# Paired mutations in a minibinder against an Archaeoglobaceae CGGC domain-containing protein

The starting design, a 93-residue minibinder, could not be placed with confidence on its target, a CGGC domain-containing protein from Archaeoglobaceae. All structures and binding outcomes here were computed, not measured.

Target sequence: MVKALIICCEKIRDRVCIGCERCLTAARERLGNFEKFDKVDIVGILGCGGCPGFVIPRLKLYKKWIEGFDDFDVVFIGNCIKAATSMGGCPMNLDKLVETVKNFTNKEVIVGTHPW

Starting binder: GGFNYEEKNLTEEEAEEEVEENGGSSPQMLLDIAYYLGYALAYGKLSKKVIRKNVEKLKEQAPKLKEKFKDEISLEILDYFDIIADEIEERLQ

Folding the sequences together gives this model.
């Protein structure tokens, strides 16, 4: 069993990707980047904090206000953030985001979720 | 809470006016204005000098709001303001 935190794009969430259903389905069925795990337990889907991306502030707030925040094994950066940073005008640098999230959480960070 | 200021294009004068008039009105207004300053920094909408000055003014208001608003929602909003303000100051360096 792996406990996963997913980081999503707030601008895409519930505007195109309703309910984050693609990530939830892929994790439940162990598809895409979830394939290598025996079972995935999503502990939360955390928004990026809005444009221009306040991921670390969101993680800091989550840590301060949510008991058991660090009870996850891995962080996934959602496909929505990949799309936003590559084609969607999001000013975040994806590689820098991965580095900063890894440094803040001290957890493995995987870019991408569902295969479709 | 969410951030709703991403569609605005305030001038330097308008941003300063917003801080002066509304920065101390409520925890939500404090946070909303701070979030806009972070947005303006990232997209180059305002100079670093103007952003630093206005963040400092907002930080002066935060202790006063913490004394006035003690409910759990207000405390969470003010905690988030502190975190956002620190992040903006980090990005200004």
């Amino acid at each position: 069993m792996v406990k996963a935190l997913i980081i999503c794009c707030e601008k895409i969430r519930d505007r195109v990707c309703i309910g984050c259903e693609r990530c939830l389905t892929a994790a439940r069925e162990r598809l895409g980047n979830f394939e290598k795990f025996d079972k995935v337990d999503i502990v939360g889907i955390l928004g990026c904090g809005g444009c221009p991306g306040f991921v670390i502030p969101r993680l800091k707030l989550y840590k301060k206000w949510i008991e058991g925040f660090d009870d996850f094994d891995v962080v996934f950066i959602g496909n929505c953030i990949k799309a936003a940073t590559s084609m969607g005008g999001c000013p975040m640098n994806l590689d820098k985001l991965v580095e900063t999230v890894k440094n803040f959480t001290n957890k493995e960070v995987i870019v991408g979720t569902h295969p479709w | 809470g969410g951030f709703n200021y991403e569609e605005k294009n305030l001038t330097e004068e308008e941003a300063e006016e917003e801080v002066e008039e509304n920065g101390g009105s409520s925890p939500q207004m404090l946070l909303d204005i701070a979030y806009y300053l972070g947005y303006a920094l990232a997209y180059g909408k305002l100079s670093k000098k103007v952003i630093r000055k206005n963040v400092e003014k907002l930080k002066e208001q935060a202790p006063k709001l913490k004394e006035k608003f003690k409910d759990e929602i207000s405390l969470e909003i003010l905690d988030y303001f502190d975190i956002i303000a620190d992040e903006i100051e980090e990005r200004l360096q």

Each mutant was built on and compared with the template, the best design at that point. All mutations were in the binder.

## 1. p.Tyr43Phe + p.Arg91Tyr

For p.Tyr43Phe + p.Arg91Tyr, the model expected binding to fall. Helix 2 lost a hydroxyl, and helix 4 traded a positive charge for an aromatic ring. Neither template nor mutant had a reliable pose, so contacts could not explain the decline.

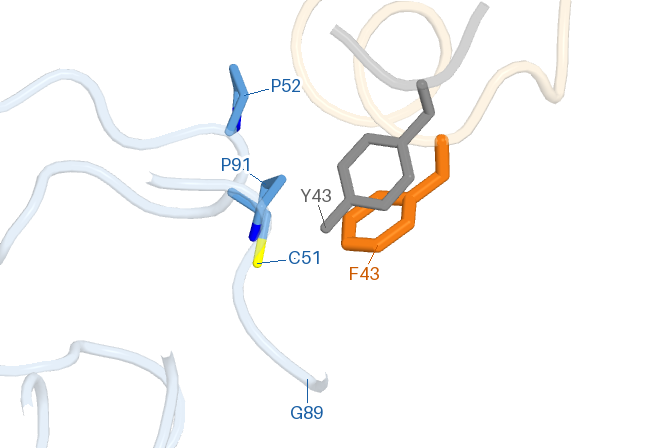
Binder p.Tyr43Phe (old side chain gray, new orange) with target Cys51, Pro52, Gly89 and Pro91 (blue). The close-ups each come from a single predicted structure, whose polar contacts are dashed; the text goes by what most predictions agree on, which may be fewer bonds.

## 2. p.Ile83Leu + p.Ile84Ala

The pair p.Ile83Leu + p.Ile84Ala was predicted to make the design bind worse. It reshaped one hydrophobic side chain in helix 4 and truncated its neighbour. Lost nonpolar surface may have mattered, but placement remained uncertain.

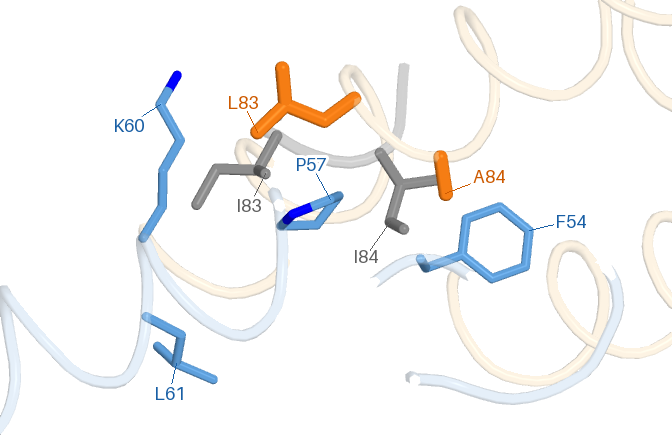
Binder p.Ile83Leu + p.Ile84Ala with target Phe54, Pro57, Lys60 and Leu61.

## 3. p.Phe3Met + p.Tyr80Leu

The sequence containing p.Phe3Met + p.Tyr80Leu was modelled as binding more loosely. Aromatic rings were removed from a loop and from helix 4, with no dependable interface to show which loss counted.

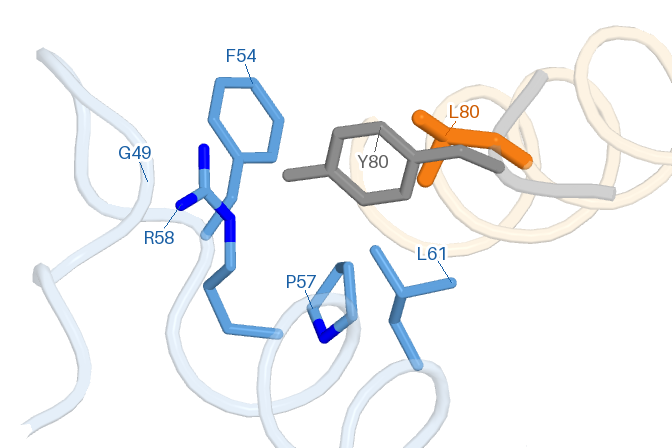
Binder p.Tyr80Leu with target Phe54, Pro57, Arg58 and Leu61.

## 4. p.Ala42Ser + p.Tyr80Ile

With p.Ala42Ser + p.Tyr80Ile present, the binder's hold was expected to loosen. Serine added polarity to helix 2, while isoleucine removed a ring and its hydrogen-bonding hydroxyl from helix 4. The binding mode stayed unresolved.

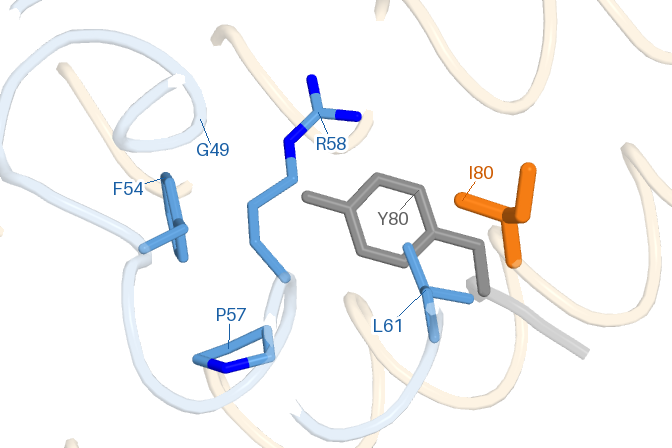
Binder p.Tyr80Ile with target Phe54, Pro57, Arg58 and Leu61.

## 5. p.Tyr80Val + p.Arg91Val

The p.Tyr80Val + p.Arg91Val mutant performed worse than the template in the prediction. Two large residues in helix 4 became small, β-branched valines, which generally suit helices poorly. No trustworthy contacts were available to suggest a more specific cause.

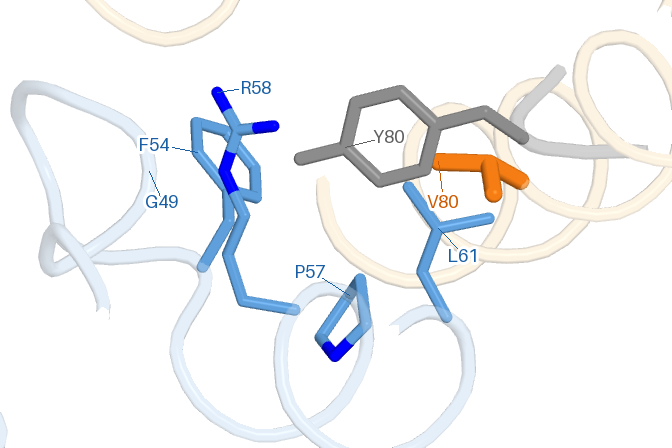
Binder p.Tyr80Val with target Phe54, Pro57, Arg58 and Leu61.

## 6. p.Asp79His + p.Glu87Leu

For p.Asp79His + p.Glu87Leu, predicted binding fell. Removing two negative charges from helix 4 did not settle the binder on the target, and the decline went unexplained.

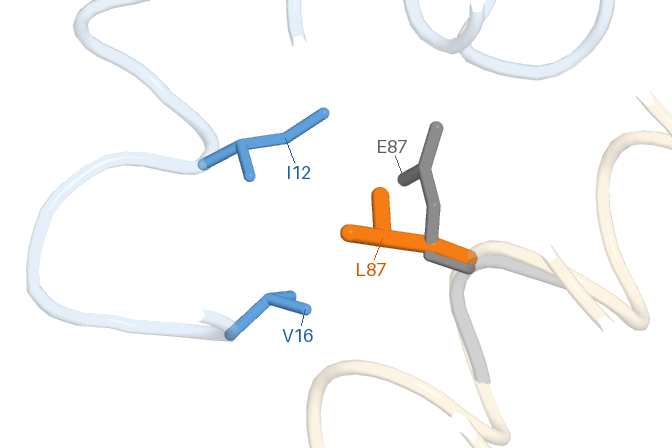
Binder p.Glu87Leu with target Ile12 and Val16, the old binder superposed on the new pose.

## 7. p.Tyr39Glu + p.Ala42Trp

Introducing p.Tyr39Glu + p.Ala42Trp made for a poorer predicted binder. Helix 2 acquired an acid and, about a turn away, a bulky indole. Their partners on the target, if any, could not be assigned.

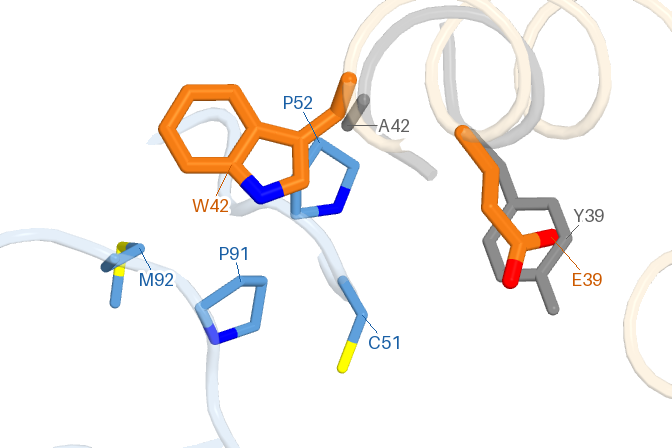
Binder p.Tyr39Glu + p.Ala42Trp with target Cys51, Pro52, Pro91 and Met92.

## 8. p.Tyr43Ile + p.Ile83Val

The sequence carrying p.Tyr43Ile + p.Ile83Val bound more loosely in the model. Smaller side chains in helices 2 and 4 offered less packing surface, a speculative explanation while the pose remained in doubt.

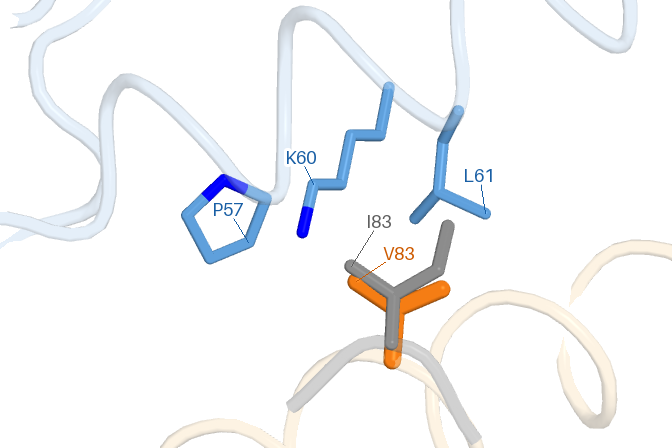
Binder p.Ile83Val with target Pro57, Lys60 and Leu61.

## 9. p.Glu6Asp + p.Glu87Lys

With p.Glu6Asp + p.Glu87Lys in place, the predicted hold weakened. A loop acid was shortened and a charge in helix 4 reversed, again without a credible interface to interpret. The starting design remained the template.

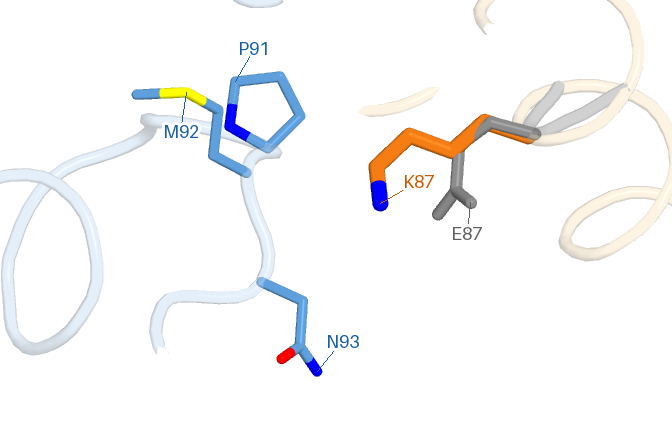
Binder p.Glu87Lys with target Pro91, Met92 and Asn93, the old binder superposed on the new pose.

## 10. p.Glu76Met + p.Ile88Val

The p.Glu76Met + p.Ile88Val mutant was predicted to perform far better than the template. The binder now adopted a defined pose, with Met76 of helix 4 lying against Trp65 in a target helix. A flexible, nonpolar methionine plausibly suited the indole better than a charged glutamate. Val88, further along helix 4, made no consistent target contact. The contacts thus pointed to Met76, although neither mutation was tested alone. Both were carried into the new template.

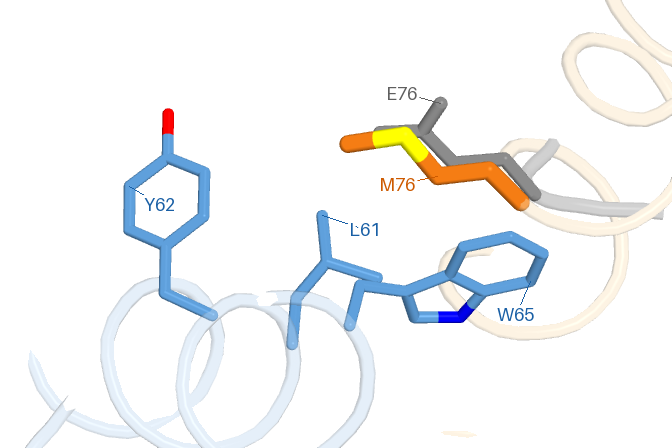
Binder p.Glu76Met with target Leu61, Tyr62 and Trp65.

## 11. p.Leu75Val + p.Tyr80Arg

For p.Leu75Val + p.Tyr80Arg, the model expected binding to fall sharply. In helix 4 of the template, Leu75 rested on target Trp65, while Tyr80 lay against target Pro57, Arg58 and Leu61 and hydrogen-bonded to Arg58. The mutant could no longer be placed reliably. Valine may have been too short to reach the tryptophan, and arginine may have been repelled by target Arg58. Neither was kept.

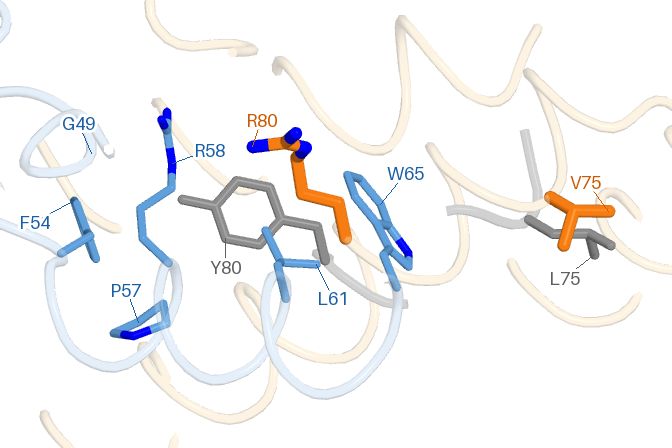
Binder p.Leu75Val + p.Tyr80Arg with target Phe54, Pro57, Arg58, Leu61 and Trp65.

## 12. p.Glu72Arg + p.Ile83Phe

The pair p.Glu72Arg + p.Ile83Phe was predicted to make the design bind better. Both helix 4 positions kept their partners: residue 72 met target Trp65, and residue 83 met target Pro57, Lys60 and Leu61. The contacts alone therefore did not explain the gain. Phenylalanine may have covered its patch more fully, and arginine can interact favourably with an indole ring. Both mutations joined the template.

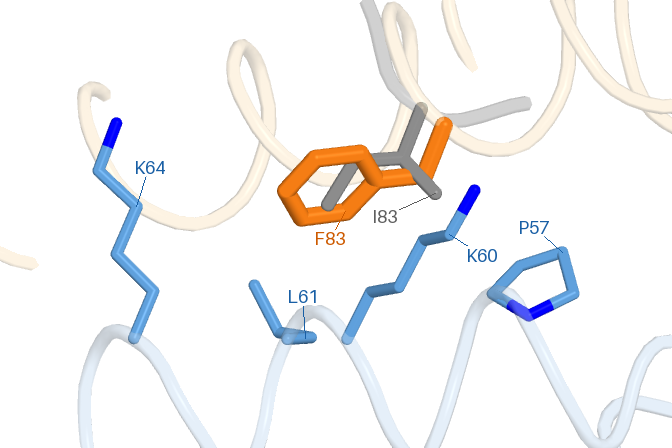
Binder p.Ile83Phe with target Pro57, Lys60, Leu61 and Lys64.

## 13. p.Tyr39Phe + p.Tyr43Met

The sequence containing p.Tyr39Phe + p.Tyr43Met was computed to bind more loosely. In helix 2, residue 39 only grazed target Cys51 and Pro52 with either ring. Tyr43 had rested against Pro91 in a target loop, whereas Met43 found no stable partner. Aromatic rings pack well on proline, so this loss was the likelier cause. A new salt bridge between binder Glu6 and target Lys11 apparently did not compensate, and the template was retained.

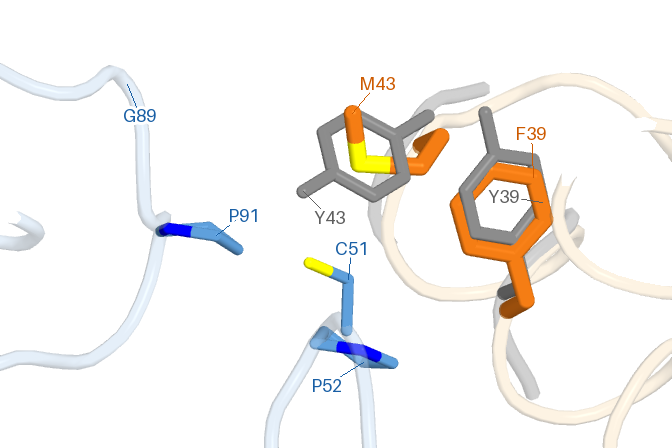
Binder p.Tyr39Phe + p.Tyr43Met with target Cys51, Pro52, Gly89 and Pro91.

## 14. p.Tyr35Thr + p.Asp79Gln

With p.Tyr35Thr + p.Asp79Gln present, the hold was expected to loosen greatly. Tyr35 of helix 2 had covered target loop residues Gly50, Cys51 and Phe54 and hydrogen-bonded to the Cys51 backbone; threonine reached only Phe54. In helix 4, Gln79 still touched target Lys64 and Trp65, but lacked the aspartate's salt bridge to the former and hydrogen bond to the latter. Losses at either position could have driven the decline, and the pair was discarded.

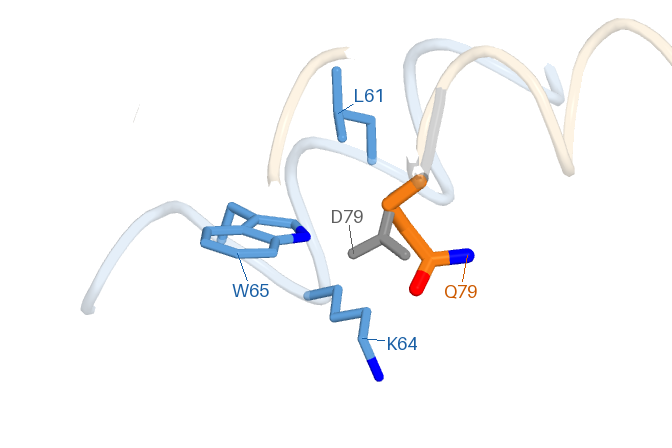
Binder p.Asp79Gln with target Leu61, Lys64 and Trp65.

## 15. p.Tyr80Phe + p.Arg91Asp

The p.Tyr80Phe + p.Arg91Asp mutant performed far worse than the template in the model. Phe80 preserved the packing against target Pro57, Arg58 and Leu61 but, lacking a hydroxyl, lost the hydrogen bond to Arg58. Binder Arg91 had hydrogen-bonded to the backbone of target Gly53 and leaned on Phe54, whereas the short aspartate made no lasting contact. Binder Tyr35 gained contact with target Gly49. The result suggested that one or both lost hydrogen bonds mattered, though reduced packing on Phe54 may have contributed. The template was unchanged.

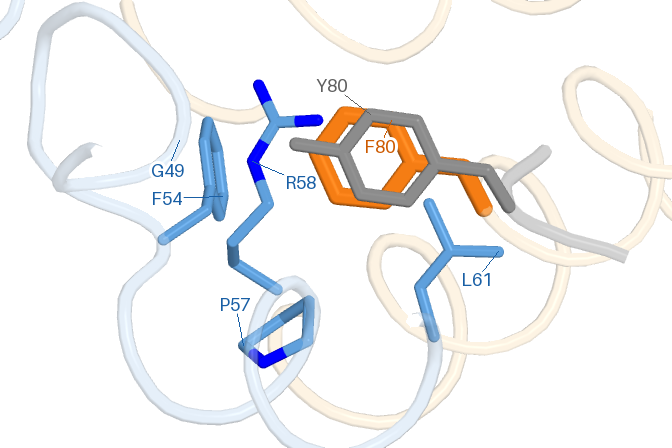
Binder p.Tyr80Phe with target Gly49, Phe54, Pro57, Arg58 and Leu61.

## 16. p.Tyr35Gln + p.Tyr43Asn

For p.Tyr35Gln + p.Tyr43Asn, binding was predicted to fall. Gln35 merely brushed target Gly49 and Phe54, giving up the tyrosine's close packing and its hydrogen bond to the Cys51 backbone. Asn43 lost the contact with target Pro91. Polar amides probably could not replace the broad rings that helix 2 presented to these loops, and neither was adopted.

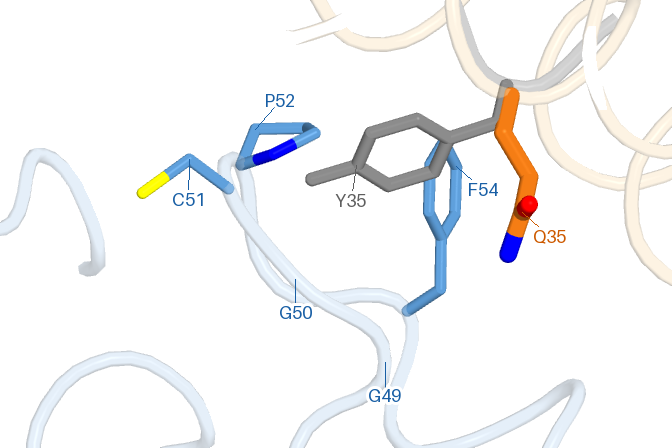
Binder p.Tyr35Gln with target Gly49, Gly50, Cys51, Pro52 and Phe54.

## The resulting design and its interface

The best design was mutant 12, which carried p.Glu72Arg + p.Glu76Met + p.Ile83Phe + p.Ile88Val. It was predicted to bind far better than the start, through a confidently modelled interface.

Final binder: GGFNYEEKNLTEEEAEEEVEENGGSSPQMLLDIAYYLGYALAYGKLSKKVIRKNVEKLKEQAPKLKEKFKDRISLMILDYFDFIADEVEERLQ

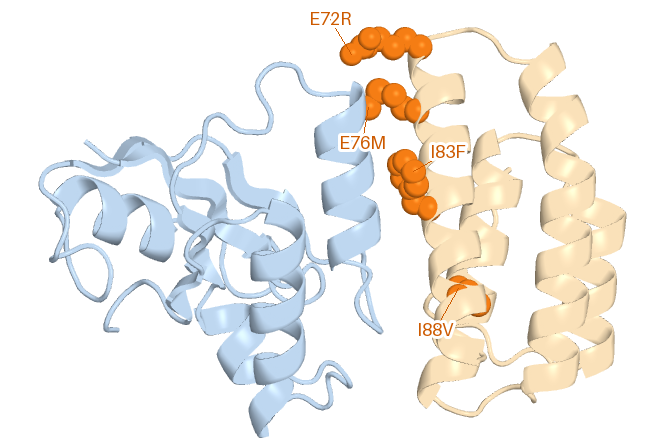
The final complex, with the target pale blue, the binder pale orange and side chains differing from the start as orange spheres.

The predictions favoured a binder whose helix 4 followed the target helix from Pro57 to Trp65. Side chains with long aliphatic portions, binder Arg72, Leu75 and Met76, gathered at target Trp65, while acidic Asp79 engaged target Lys64 and Trp65. Binder Tyr80 and Phe83 laid aromatic rings over target Pro57 and Leu61, with the tyrosine also hydrogen-bonding to Arg58.

At the target's loops, the favoured design combined packing with backbone hydrogen bonds. Binder Ile84, Glu87 and, in the final model, Val88 contacted target Phe54, and the long Arg91 reached the backbone of target Gly53. From helix 2, Tyr35 bonded to the backbone of target Cys51, small Ala42 met Pro52, and aromatic Tyr43 met Pro91.

The predictions disfavoured mutants that removed the rings at binder positions 35, 43 or 80, the hydroxyl at 80, the negative charge at 79 or the arginine at 91. Because all mutations came in pairs, each single-position preference remained an inference.